Student: The target is a dinucleotide-utilizing protein from Verrucomicrobiota: MPLTPDESTRYSRQIMLDEIGEEGQERLKNSSILCIGTGGLGSPAILYLAAAGVGAIGLIDPDQVDLSNLHRQILHDTDRTNTPKLASARDRLAKVNPCVKIIEHPGRFNTGNCLDLLSGYDLILDGSDNFPTRFCANDAAFFQKKPLIHGAISQFEGQVTVFAPHLGGPCYRCLLPEPPPEGAVPT

The starting minibinder is: IKVELIALYLNDNGKIAFAHIRVRPDSDDDDARLLLSLLVGAVIAYLVFRVINQIAEDDRRRR

Predicted complex (target, then binder):
Amino acid sequence: MPLTPDESTRYSRQIMLDEIGEEGQERLKNSSILCIGTGGLGSPAILYLAAAGVGAIGLIDPDQVDLSNLHRQILHDTDRTNTPKLASARDRLAKVNPCVKIIEHPGRFNTGNCLDLLSGYDLILDGSDNFPTRFCANDAAFFQKKPLIHGAISQFEGQVTVFAPHLGGPCYRCLLPEPPPEGAVPT
Amino acid sequence: IKVELIALYLNDNGKIAFAHIRVRPDSDDDDARLLLSLLVGAVIAYLVFRVINQIAEDDRRRR
């Protein structure tokens, strides 16, 4: 879909970049992303993607906004404490960029819903911090031949990984067949 | 702030089939937690843009 006049103005500084251009901005508008988690990692990534003009962003997060996390979960704010993270995210993102379609998926991302959820999206972003969700996202993306982008933050570093085994690369299981030895405890 | 490309695999068509990026602050300052999350978020957004372009290029060539 072409950009509206309001969208052309909103994204004018991005469109000026040769790497994006009007065609690149239209590709963003025509794209859909499923995002798992709206917490510390998901917050800045989702904000950047919405501000940049991704056409549709699906969110799944079973949690509520907790005051103790607001120092890093910048998508949420004090007025939303003890409310669902999905509703908080929807309301905030509508004010950041009303041109982006936000799709709320209630509940927890798991083996029971992962394939149906991902089927409506071009790619999946895993911002969760747990092992079951990570393997579930990997398997769903592998099965549907869609790219998976995984982010993780530890006390000392952040990591971002792109998995596209349908393009000839490894999946998560290919790279990490076993837990690290001594000093690592899978949870 | 260091952004390190640890691994990159491009397939025969030049598409990203795997990438692993590490983001580290220049110091061990624990107060840098928010900055780290913002930088990781920015790297994610950039990679999403790159991957979206790969998908669009594949669709165009298959017509």

Tutor: Every structure and binding outcome here is predicted by computation, not measured.

Student: On the binder's helix, A42 rests against target Y48. Is A42L expected to keep, gain or lose binding?

Tutor: Likely to keep it, so the starting design remains our reference. Leucine meets the same ring, apparently gaining little from its size.

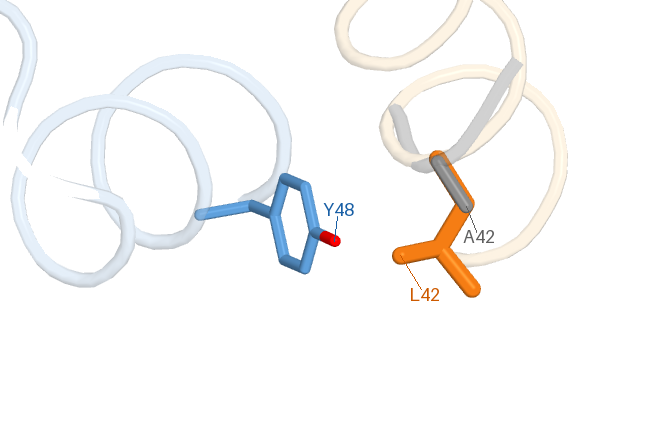
A42L beside target Y48, with the old side chain gray, the new orange and target residues blue. Here and below, any dashes link polar atoms that lie close in one sampled model; only those that persist from model to model count as bonds in the text.

Student: Helix residue L47 contacts target V160 and V162, and N53 hydrogen-bonds to target R27. Gain, loss or no change from A42G, L47P and N53D?

Tutor: No predicted change. Glycine and proline lose most of their positions' packing and usually weaken helices, but D53's salt bridge to target R27 may compensate.

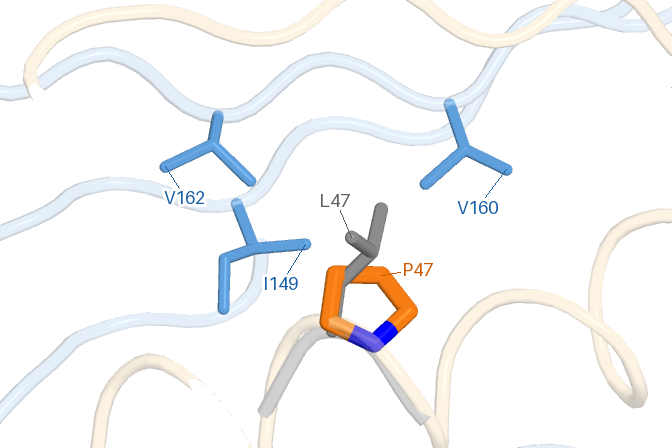
L47P near target I149, V160 and V162.

Student: Strand residue A19 pairs with target V162; helix residue R60 salt-bridges target E23 but lies near positive R27. Should I expect A19S, L47F and R60Q to change binding?

Tutor: Expect it to stay intact. S19 keeps the backbone pairing, F47 still meets target V162, and Q60 hydrogen-bonds to both charged residues, plausibly an even trade.

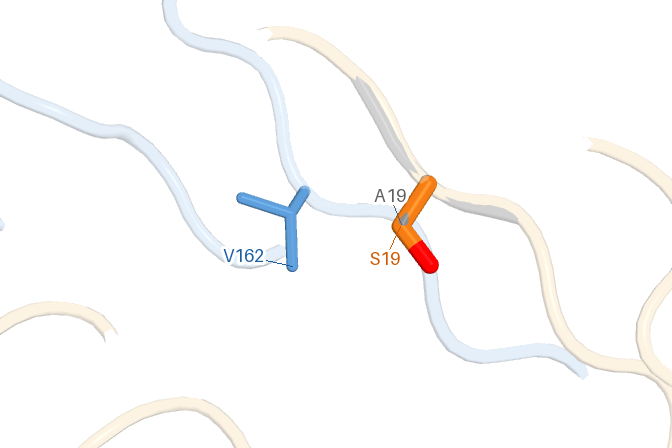
A19S beside target V162.

Student: Helix residue S37 grazes target G40, P44, R72 and I153. Does S37I hurt?

Tutor: No, predicted binding is essentially unchanged. Isoleucine settles against the last three, but binder L36 loses target I153, perhaps cancelling the benefit.

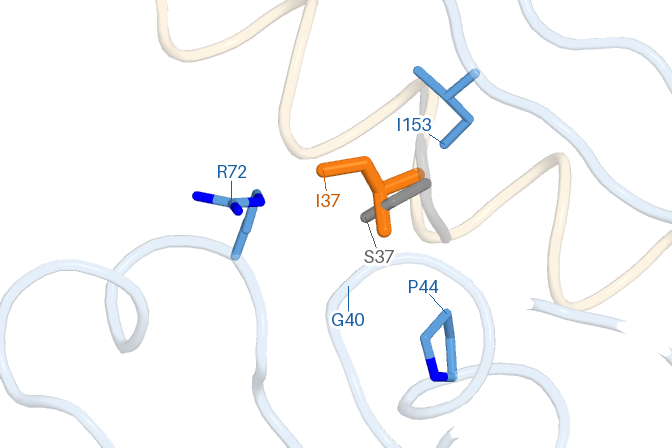
S37I among target G40, P44, R72 and I153.

Student: Strand residue H20 contacts target Q159 and hydrogen-bonds to T161; helix residue I55 meets target P147. How should H20L, I55L and R60M fare?

Tutor: Predicted binding holds. L20 keeps only target Q159, L55 moves to target D122, and M60 loses the salt bridge, suggesting those polar links are dispensable.

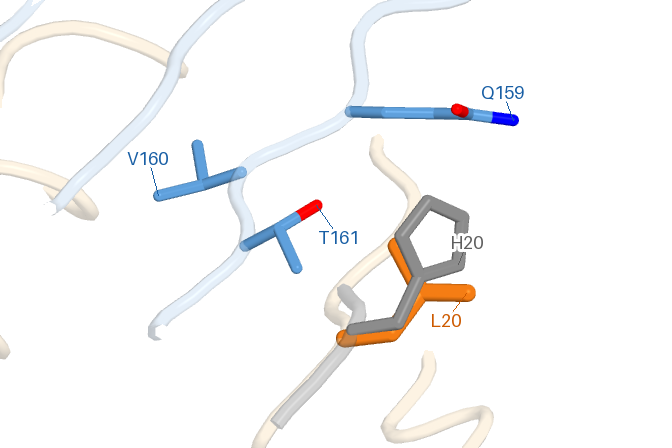
H20L near target Q159, V160 and T161.

Student: Strand residue Y9 lies against target G168 and G169. Gain, loss or no change from Y9Q?

Tutor: No change is predicted. Glutamine hydrogen-bonds to target G168's backbone, possibly offsetting binder N11's lost bond to target L167.

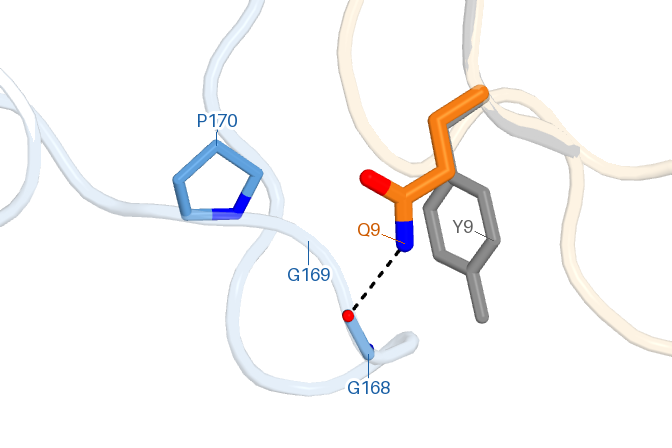
Y9Q near target G168, G169 and P170.

Student: Besides that loop bond from N11, the reference has strand residue R24 salt-bridging target E157. Helix residue L36 contacts target I153, E157 and G158, and I52 meets target R27 and S31. Should N11M, R24Y, L36T and I52Q change binding?

Tutor: Yes, the prediction is far worse. M11 and Y24 lack stable contacts, T36 shifts toward target F156, and Q52 puts a polar group against hydrophobic target L123. Poorer hydrophobic packing may contribute, though no mutation is isolated.

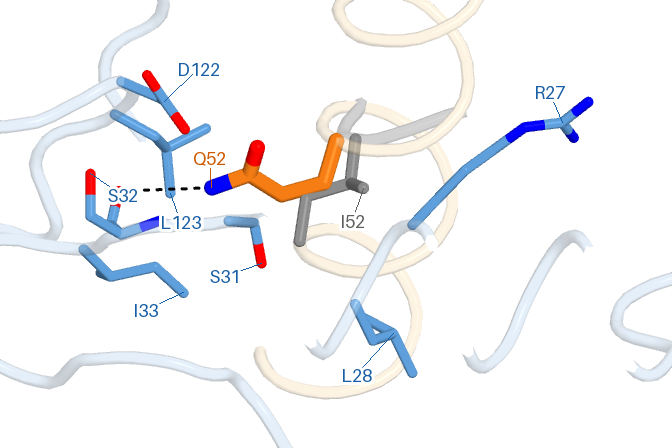
I52Q among target R27, S31 and L123.

Student: Helix residue V48 nestles among target I33, L49, L123 and I149, and A56 touches target R27. Do A19Y, V48W, A56S and R60N hurt?

Tutor: Yes, they hurt predicted binding. Y19 and S56 keep their partners, while N60 disengages. W48 additionally reaches target S31 and V54, but binder I44 and I52 lose contacts, suggesting crowding.

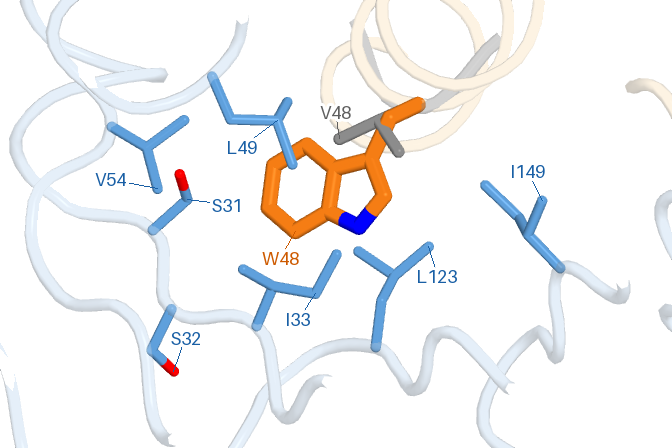
V48W among target I33, L49, V54, L123 and I149.

Student: R60 sits between target E23 and R27. Is R60E alone expected to keep, gain or lose binding?

Tutor: Likely to gain, and this variant becomes the reference. Binder E60 and E57 both salt-bridge target R27, apparently outweighing the new repulsion from target E23.

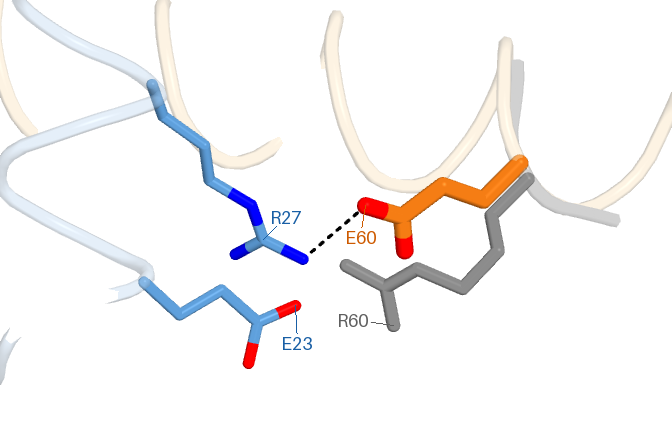
R60E beside target E23 and R27.

Student: Strand residue I21 pairs with target V160. On the helix, V40 contacts target L41, I153 and G158, and F49 meets target E19, I20 and L28. Gain, loss or no change from Y9E, I21V, V40T and F49L?

Tutor: A predicted loss. V21 still pairs, but E9 only grazes the target, T40 loses target I153, and binder L49 leaves target E19 and I20 for target L49. Reduced packing across several positions may explain it.

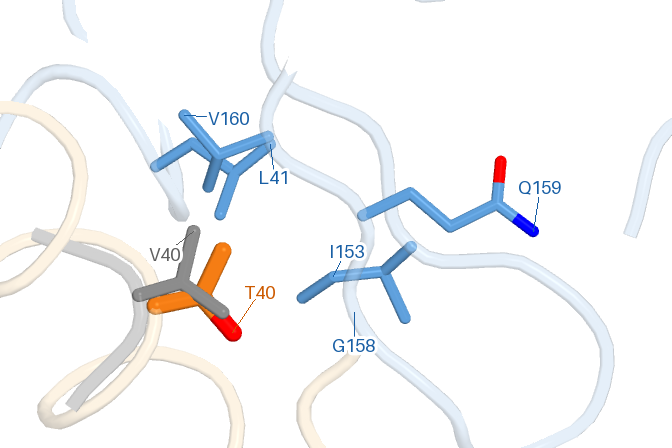
V40T near target L41, I153 and G158.

Student: Strand residue F18 contacts target T161, F163, P170 and L175; loop residue D28 has no stable partner. Should F18M, A19S, I21Y and D28S leave binding intact?

Tutor: Expect a change for the worse. Backbone pairing survives and S28 brushes target F156, but M18 retains only target P170. Losing the aromatic ring is one plausible cause.

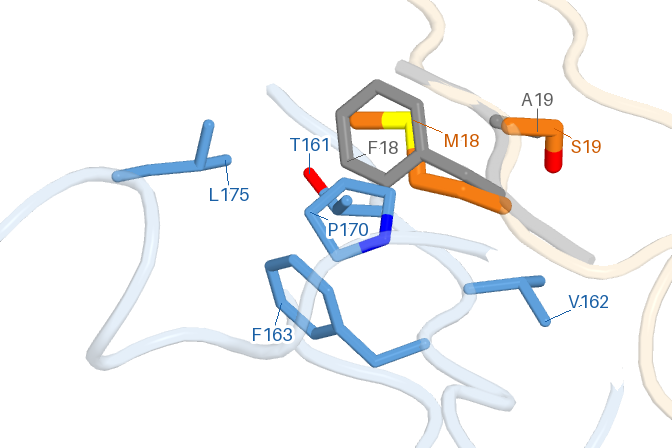
F18M and A19S near target T161, V162, F163, P170 and L175.

Student: Helix residue G41 scarcely reaches target P44, A45 and Y48; binder R24 and N53 touch target E157 and R27 respectively. Do F18Y, R24T, G41A and N53Q hurt?

Tutor: No, they help predicted binding, giving a new reference. Y18 keeps the ring's contacts, T24 largely withdraws, A41 fits against all three neighbours, and Q53 hydrogen-bonds to target R27 and G24's backbone. Gap filling and longer reach may both contribute.

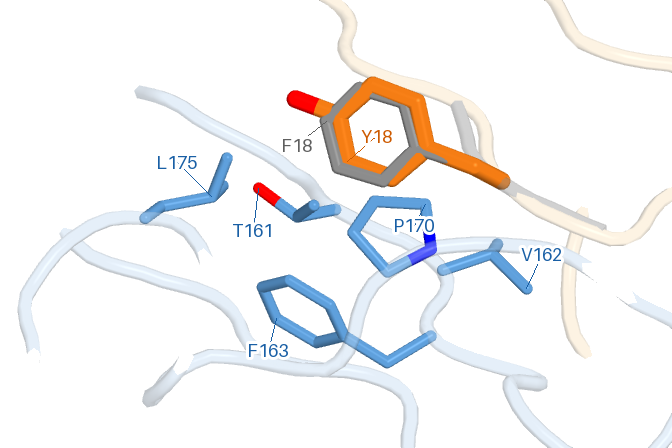
F18Y among target T161, F163, P170 and L175.

Student: Along the helix, L34 grazes target H71 and R72, V43 meets target V160, F49 target I20 and L28, and A56 target R27. What is expected from L34W, V43L, F49Y and A56Y?

Tutor: Likely weaker binding. W34 leans on target R72, and both tyrosines hydrogen-bond to the target's backbone. However, L43 loosens from target V160 and binder E57 loses its salt bridge, perhaps costing more.

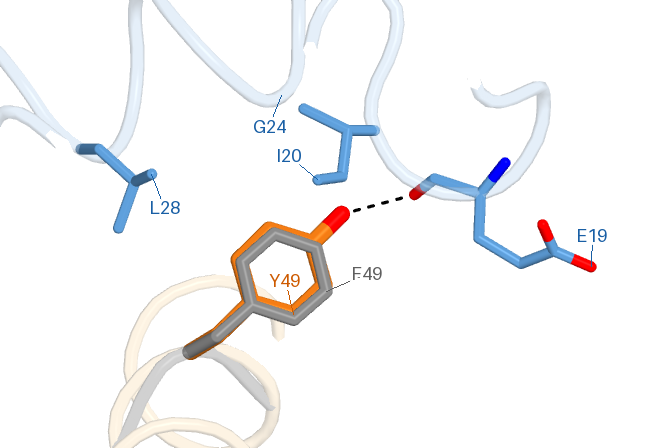
F49Y near target E19, I20, G24 and L28.

Student: Strand residue A17 pairs with target A164 and touches L167. Gain, loss or no change from A17F with the helix mutations V40T and A56K?

Tutor: A predicted gain, and a new reference. The strand slides two residues: F17 pairs with target V162 and rests on P170, while binder A19 pairs with target V160. K56 salt-bridges target D122 and bonds to N30's backbone. Either change could help. T40 again loses target I153, and its contribution is unclear.

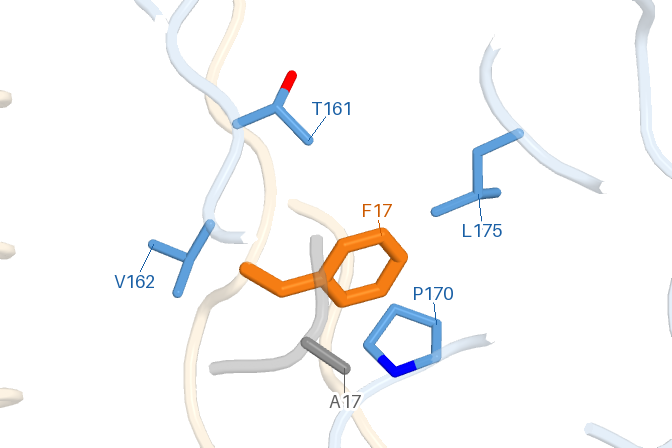
A17F near target V162 and P170, with the old binder overlaid on the new pose.

Student: Loop residue I16 grazes target V162, and strand residue R22 salt-bridges target E157. On the helix, D30 has no stable partner and L34 meets target R72. Should I16M, R22A, D30E and L34M change binding?

Tutor: Expect it to become far worse. M16 takes target P170 from binder F17, while A22, E30 and M34 make only glancing contact. The missing salt bridge and disturbed packing are plausible causes.

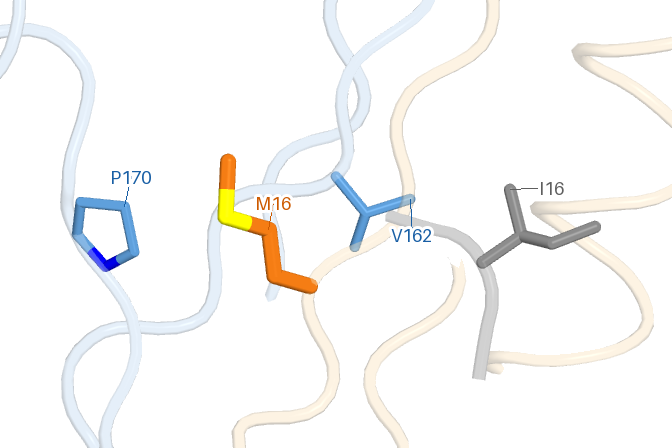
I16M near target V162 and P170, with the old binder overlaid on the new pose.

Student: Which design is best overall?

Tutor: The one carrying A17F, F18Y, R24T, V40T, G41A, N53Q, A56K and R60E, predicted to be far better than the start, with a confidently modelled interface: IKVELIALYLNDNGKIFYAHIRVTPDSDDDDARLLLSLLTAAVIAYLVFRVIQQIKEDDERRR

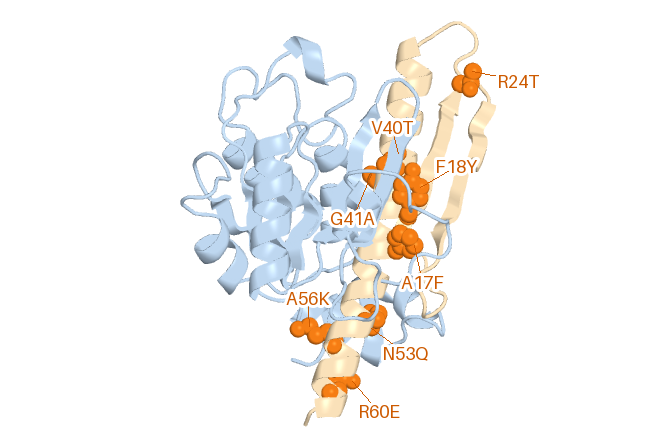
The final complex, with the target pale blue, the binder pale orange and mutated side chains as orange spheres.

Student: What does this target want from a binder?

Tutor: The predictions favor a strand, binder positions 17 to 23, pairing along target F156 to V162, with aromatics at 17 and 18 and arginine at 22. They favor a helix with small A41 and hydrophobic V43, I44, V48, F49 and I52. At its end, Q53, E57 and E60 engage target R27, and K56 engages target D122.

Only R60E improves the prediction as a lone mutation, so the other preferences are tentative. The weaker variants suggest avoiding extra bulk at binder positions 43 and 48, polar replacements at 36 and 52, and removal of the ring at 18 or the charge at 22.